The target is a transcriptional repressor from a Patescibacteria bacterium, possibly just one domain of it.

Target sequence: MHDEPLDAAYYQDLLREHELSVTPFRVKLLKLLAKLSVPLSVQNIAAKFDEAVDKVTLYRNLEAFEHAGLVCRMYFNGQEALYEQRFTDHHHHHLICTNCGRIEDVAGCSIETPRTGSGFKINHHHLEFYGLCHECQLKKQGII

Starting nanobody, numbered sequentially: EVQLVESGGGLVQAGGSLRLSCVASGIIVSRHQLAWYRQPPGNERDWVATIRGDLTVYADSVKGRFTVSRDNAKNTLYLQMNSLEPEDTATYYCWDYDSKIWGQGTLVTVSS

All structures and binding changes described here are computational predictions, not experimental observations.

What happens if the binder changes from I to L at position 28, in CDR1, and from Y to R at position 97, in CDR3?

Result: Predicted affinity decreases. The binder's I28 has no lasting target contact, but its Y97 hydrogen-bonds to the backbone of target C100 and rests against G101 and R102. The variant cannot be placed reliably, so its contacts are unknown.

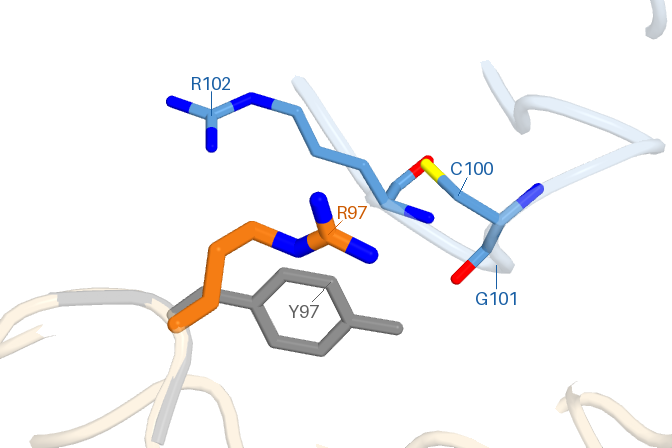
Y to R at position 97, overlaid on the earlier pose near target C100, G101 and R102, with the old side chain gray, the new orange and target residues blue. The close-ups each come from a single predicted structure, whose polar contacts are dashed; only those that persist from model to model count as bonds in the text.

What about Y to R at position 97 with S to T at position 30, in CDR1?

Result: This pair is computed to be unfavorable, again without a reliable pose. The binder's S30 has no stable contact to lose, so suspicion falls on the shared R97, which might be repelled by target R102, though it is never tested alone.

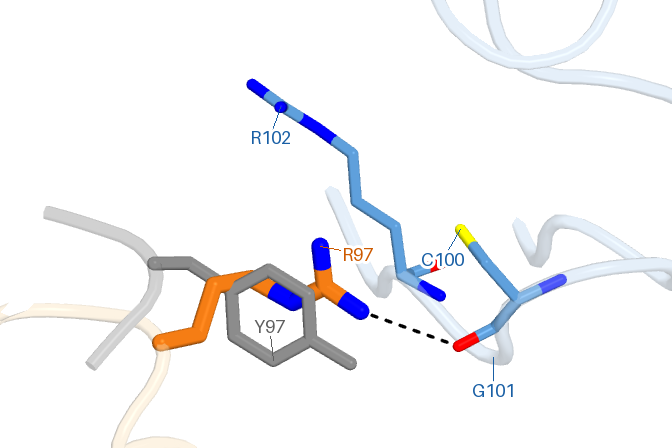
Y to R at position 97 beside target C100, G101 and R102.

How does the binder fare with R to S at position 31, in CDR1, and L to I at position 55, in CDR2?

Result: Predicted affinity is about the same, and the starting design remains the current lead. Neither residue at position 31 holds the target. The binder's L55 touches target H94 and I103, whereas I55, in a shifted pose, touches P39, F76 and H94. The binder's D54 gains hydrogen bonds to target P39 and S41, while its V57 leaves I103.

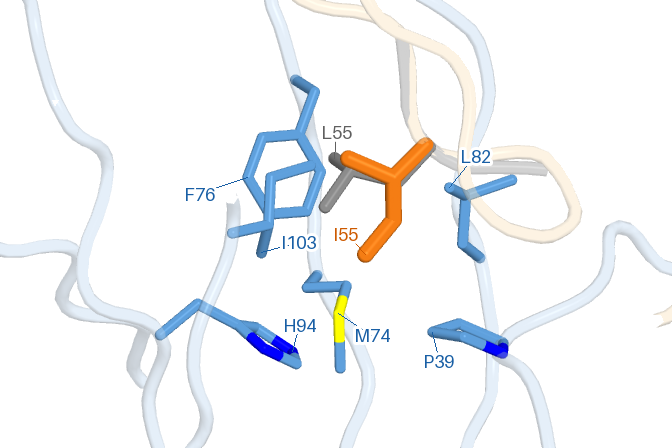
L to I at position 55 in the new pose, near target P39, F76, H94 and I103.

What does T to H at position 50, in CDR2, do?

Result: It is predicted to weaken binding. The binder's T50 hydrogen-bonds to the backbone of target G101 and sits against G101 and I103. No dependable pose emerges with histidine, whose ring may be too large here.

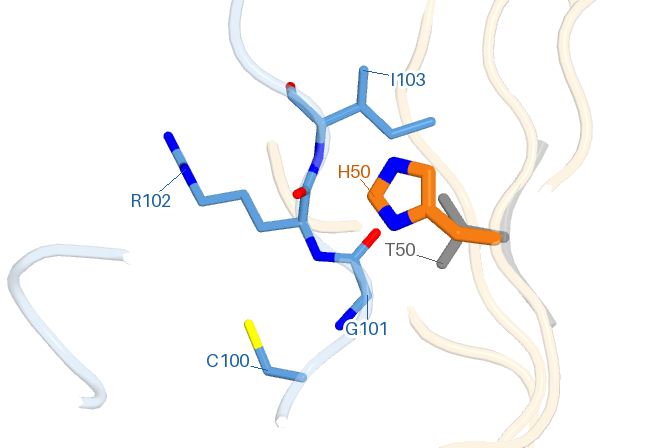
T to H at position 50, overlaid on the earlier pose near target G101 and I103.

What follows from R to H at position 31 with L to F at position 55?

Result: Predicted binding hardly changes. The binder's H31, like R31, forms no lasting contact. Its F55 keeps leucine's contacts with target H94 and I103 and adds I96 and E128, so the site accommodates a ring without evident benefit.

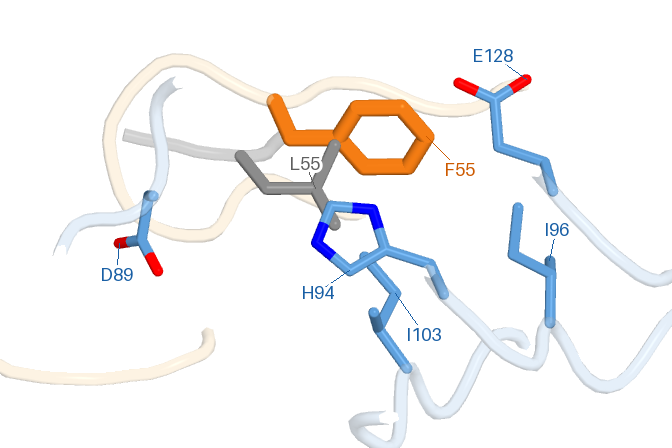
L to F at position 55 among target H94, I96, I103 and E128.

How do R to S at position 31 and T to I at position 50 work together?

Result: The variant is expected to be a weaker binder, and its placement is uncertain. S31 was tolerated in an earlier pair, making I50 the likelier cause. Isoleucine is larger than threonine and lacks a hydroxyl for bonding to the backbone of target G101.

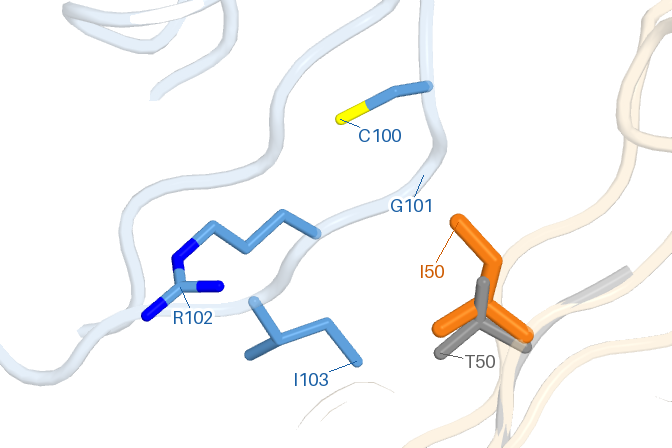
T to I at position 50, overlaid on the earlier pose near target G101 and I103.

What does R to H at position 31 do alone?

Result: It is computed to be roughly neutral. The binder's H31 grazes target L36 and K48, where R31 had no regular partner. The pose shifts and the binder's D54 again meets target P39, L40 and S41, contacts that seem insufficient by themselves to raise predicted affinity.

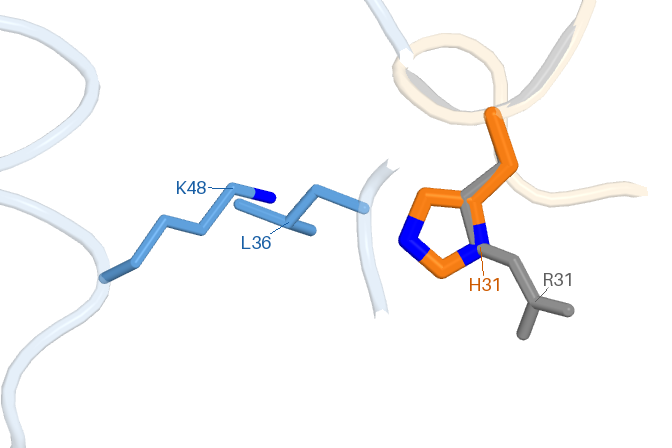
R to H at position 31 in the new pose, near target L36 and K48.

What is the effect of I to R at position 28 with R to W at position 52, in CDR2?

Result: The pair is predicted to strengthen binding and becomes the current lead. Position 28 still makes no stable contact. The binder's R52 had a hydrogen bond to target H94, a salt bridge with D105 and contact with I103. W52 gives up the polar bonds but lies against all three, plus V38 and P39. The pose shifts, bringing the binder's D54 to target P39, L40 and S41. Tryptophan's broad surface plausibly drives the gain, although it is not isolated.

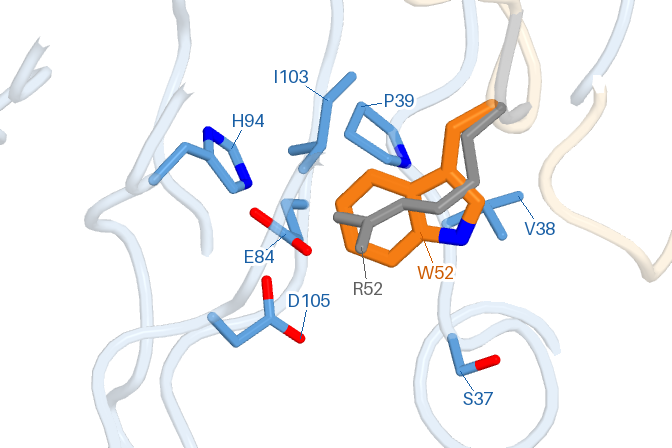
R to W at position 52 in the new pose, among target V38, P39, H94, I103 and D105.

What if the current lead takes W to R at position 52 and D to T at position 54, also in CDR2?

Result: Predicted affinity falls. The binder's R52 recovers the salt bridge with target D105 but lacks tryptophan's contacts with V38, P39 and H94. Its D54 had hydrogen bonds to target P39, S41 and N44, while T54, in a shifted pose, holds nothing consistently. Either loss could be responsible.

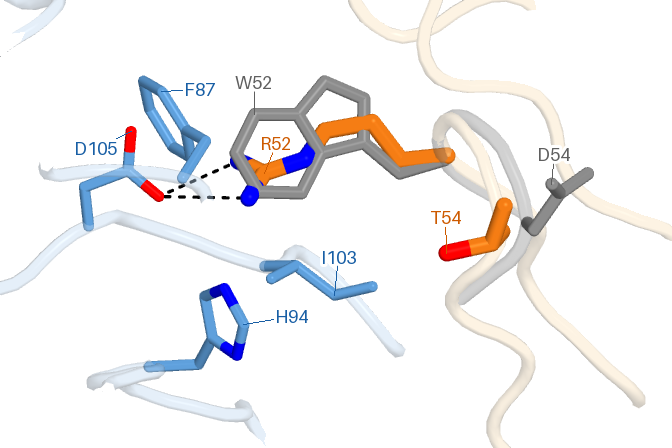
W to R at position 52 and D to T at position 54 in the new pose, with target H94, I103 and D105.

How does Y to I at position 58, in CDR2, affect the interface?

Result: Predicted affinity holds about level, and the change is not kept. Both residues only brush target N77, suggesting a peripheral position.

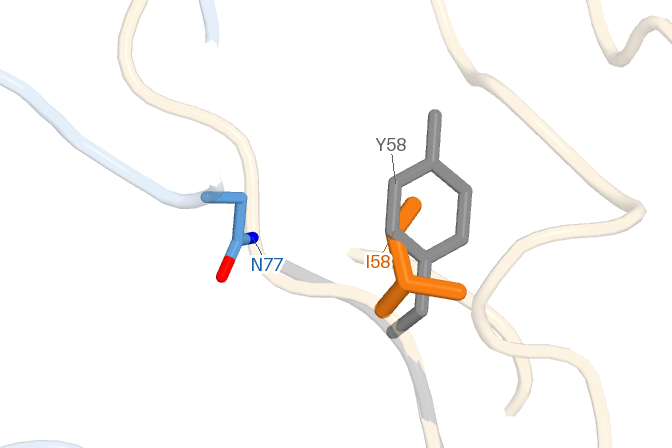
Y to I at position 58 beside target N77.

What comes of S to F at position 30 and R to D at position 31?

Result: This variant is expected to be a stronger binder and becomes the current lead. Neither old residue gripped the target. Now the binder's F30 lies against target L40 and the helix bearing N44, A47 and K48, while its D31 forms a salt bridge with K48. Nonpolar contact and charge pairing may both contribute.

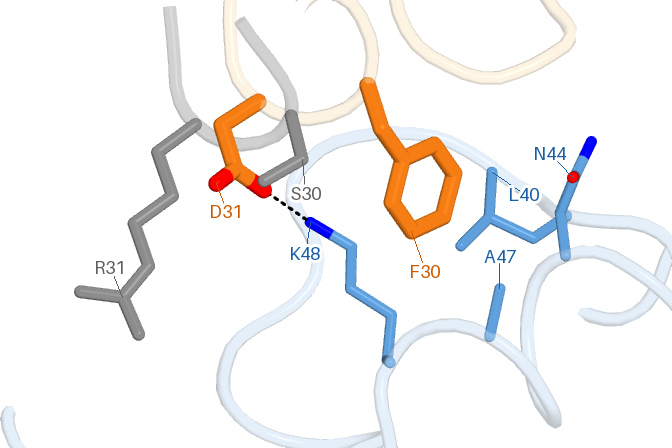
S to F at position 30 and R to D at position 31, with target L40, N44, A47 and K48.

What about V to T at position 57, in CDR2, with Y to F at position 97?

Result: The pair makes little predicted difference and is not carried forward. The binder's T57 keeps valine's contacts with target I96 and I103. Its F97 loses tyrosine's hydrogen bonds to the backbone of target C100 and G101 but still covers C100 to R102, so the ring may matter more than the hydroxyl.

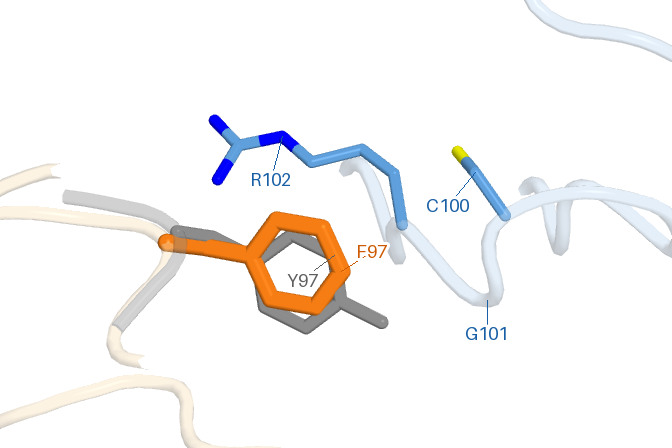
Y to F at position 97 beside target C100, G101 and R102.

What happens with F to G at position 30?

Result: The change is computed to be unfavorable. Having no side chain, the binder's G30 loses phenylalanine's contacts with target L40, N44, A47 and K48. This single change supports a contribution from the side chain at position 30.

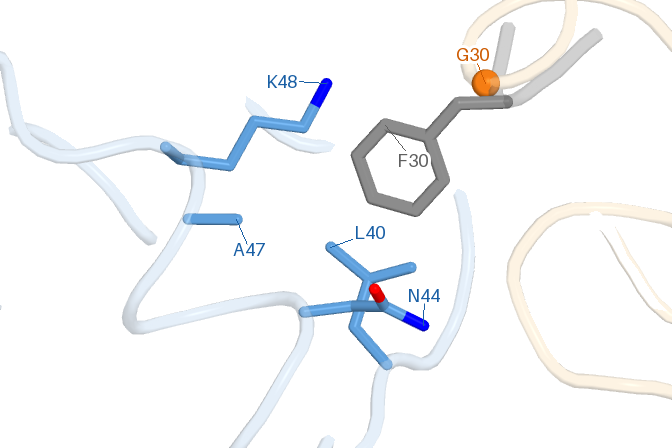
F to G at position 30 near target L40, N44, A47 and K48.

How does the current lead respond to F to E at position 30 and D to I at position 54?

Result: Predicted affinity decreases sharply. Neither new residue keeps a stable contact. The binder loses both F30's cover of the target helix and D54's hydrogen bonds to target S41 and N44, which isoleucine's side chain cannot make. The two effects cannot be separated.

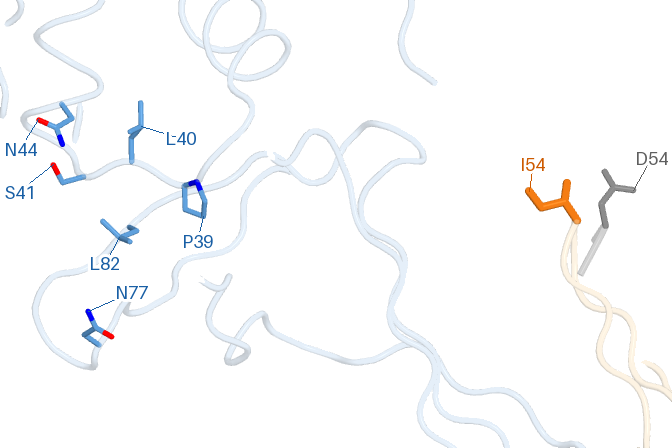
D to I at position 54 near target L40, S41, N44 and L82.

What do F to W at position 30 and D to Y at position 31 bring?

Result: They are predicted to weaken binding. The binder's W30 touches target L36 and K48 but misses L40, N44 and A47, perhaps because it is too bulky for phenylalanine's place. Its uncharged Y31 forfeits the salt bridge with target K48 and only skims K35, L36 and V38.

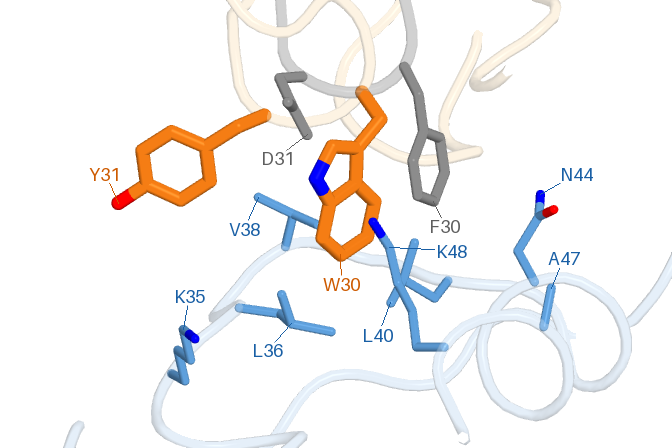
F to W at position 30 and D to Y at position 31, with target L36, N44, A47 and K48.

What is the outcome of F to S at position 30 with W to R at position 52?

Result: A much weaker binder is expected. The binder's S30 leaves phenylalanine's patch, only grazing target V38 and K48, and its D31 loses the salt bridge with K48. R52 reaches the same target residues as W52 and forms a salt bridge with D105, yet this apparently cannot offset the loss of two aromatic side chains.

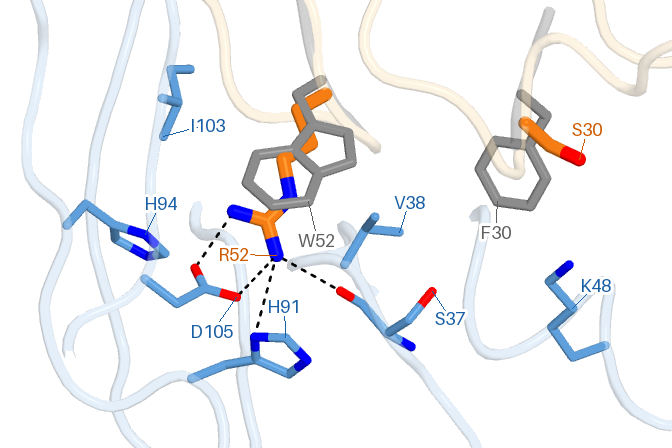
W to R at position 52 and F to S at position 30, with target V38, K48, I103 and D105.

What does F to L at position 30 do?

Result: Predicted affinity increases, making this the current lead. The binder's L30 keeps contact with target N44, A47 and K48 but not L40, and its R28 gains a hydrogen bond to the backbone of A47. Leucine may fit the helix more comfortably. The contacts do not fully explain the gain, since the binder's T56 loses a hydrogen bond to target N77 and its D54 approaches the like-charged E80.

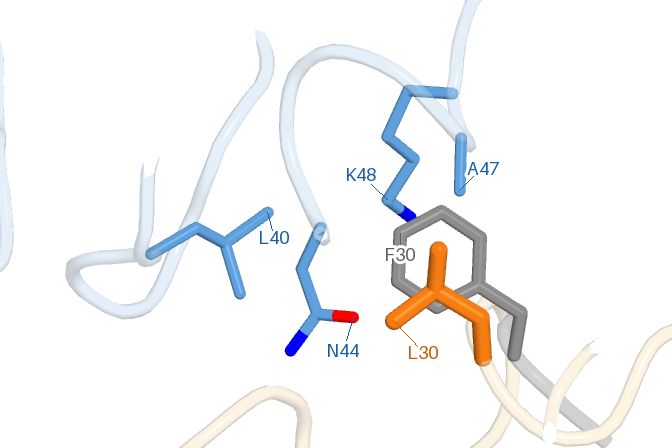
F to L at position 30 near target L40, N44, A47 and K48.

The best design overall carries I to R at position 28, S to L at position 30, R to D at position 31 and R to W at position 52. It is predicted to bind far more strongly than the start, with moderate confidence in its modelled interface.

Its sequence is: EVQLVESGGGLVQAGGSLRLSCVASGIRVLDHQLAWYRQPPGNERDWVATIWGDLTVYADSVKGRFTVSRDNAKNTLYLQMNSLEPEDTATYYCWDYDSKIWGQGTLVTVSS

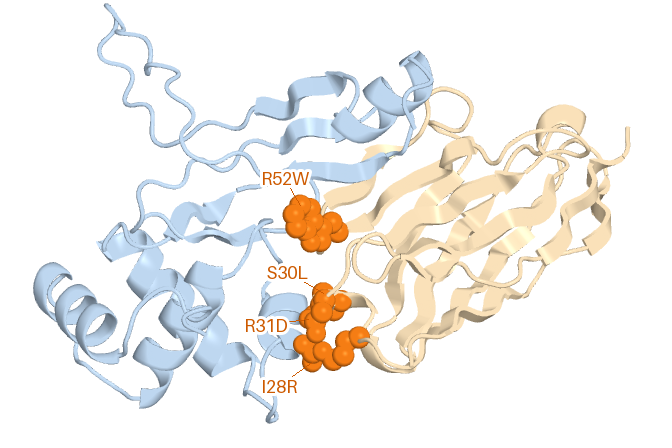
The whole final complex, with the target pale blue, the binder pale orange and side chains that differ from the start as orange spheres.

The predictions favor a binder that holds three neighboring parts of this target. Along target C100 to I103, they favor retaining backbone hydrogen bonds from binder Q33, Y37 and T50, with an aromatic ring at position 97. At the helix carrying target N44, A47 and K48, they favor a medium-sized hydrophobic residue at binder position 30, leucine over phenylalanine, with aspartate at 31 to pair with K48. Between these, they favor tryptophan at binder position 52 against target V38, I103 and D105, and aspartate at 54 bonding to S41 and N44.

Binder positions 55, 57 and 58 tolerate the changes tried. The predictions argue against histidine at 50 and glycine at 30. From paired changes, they also caution against arginine at 97, isoleucine at 50, polar or very bulky residues at 30, and replacing D31, W52 or D54.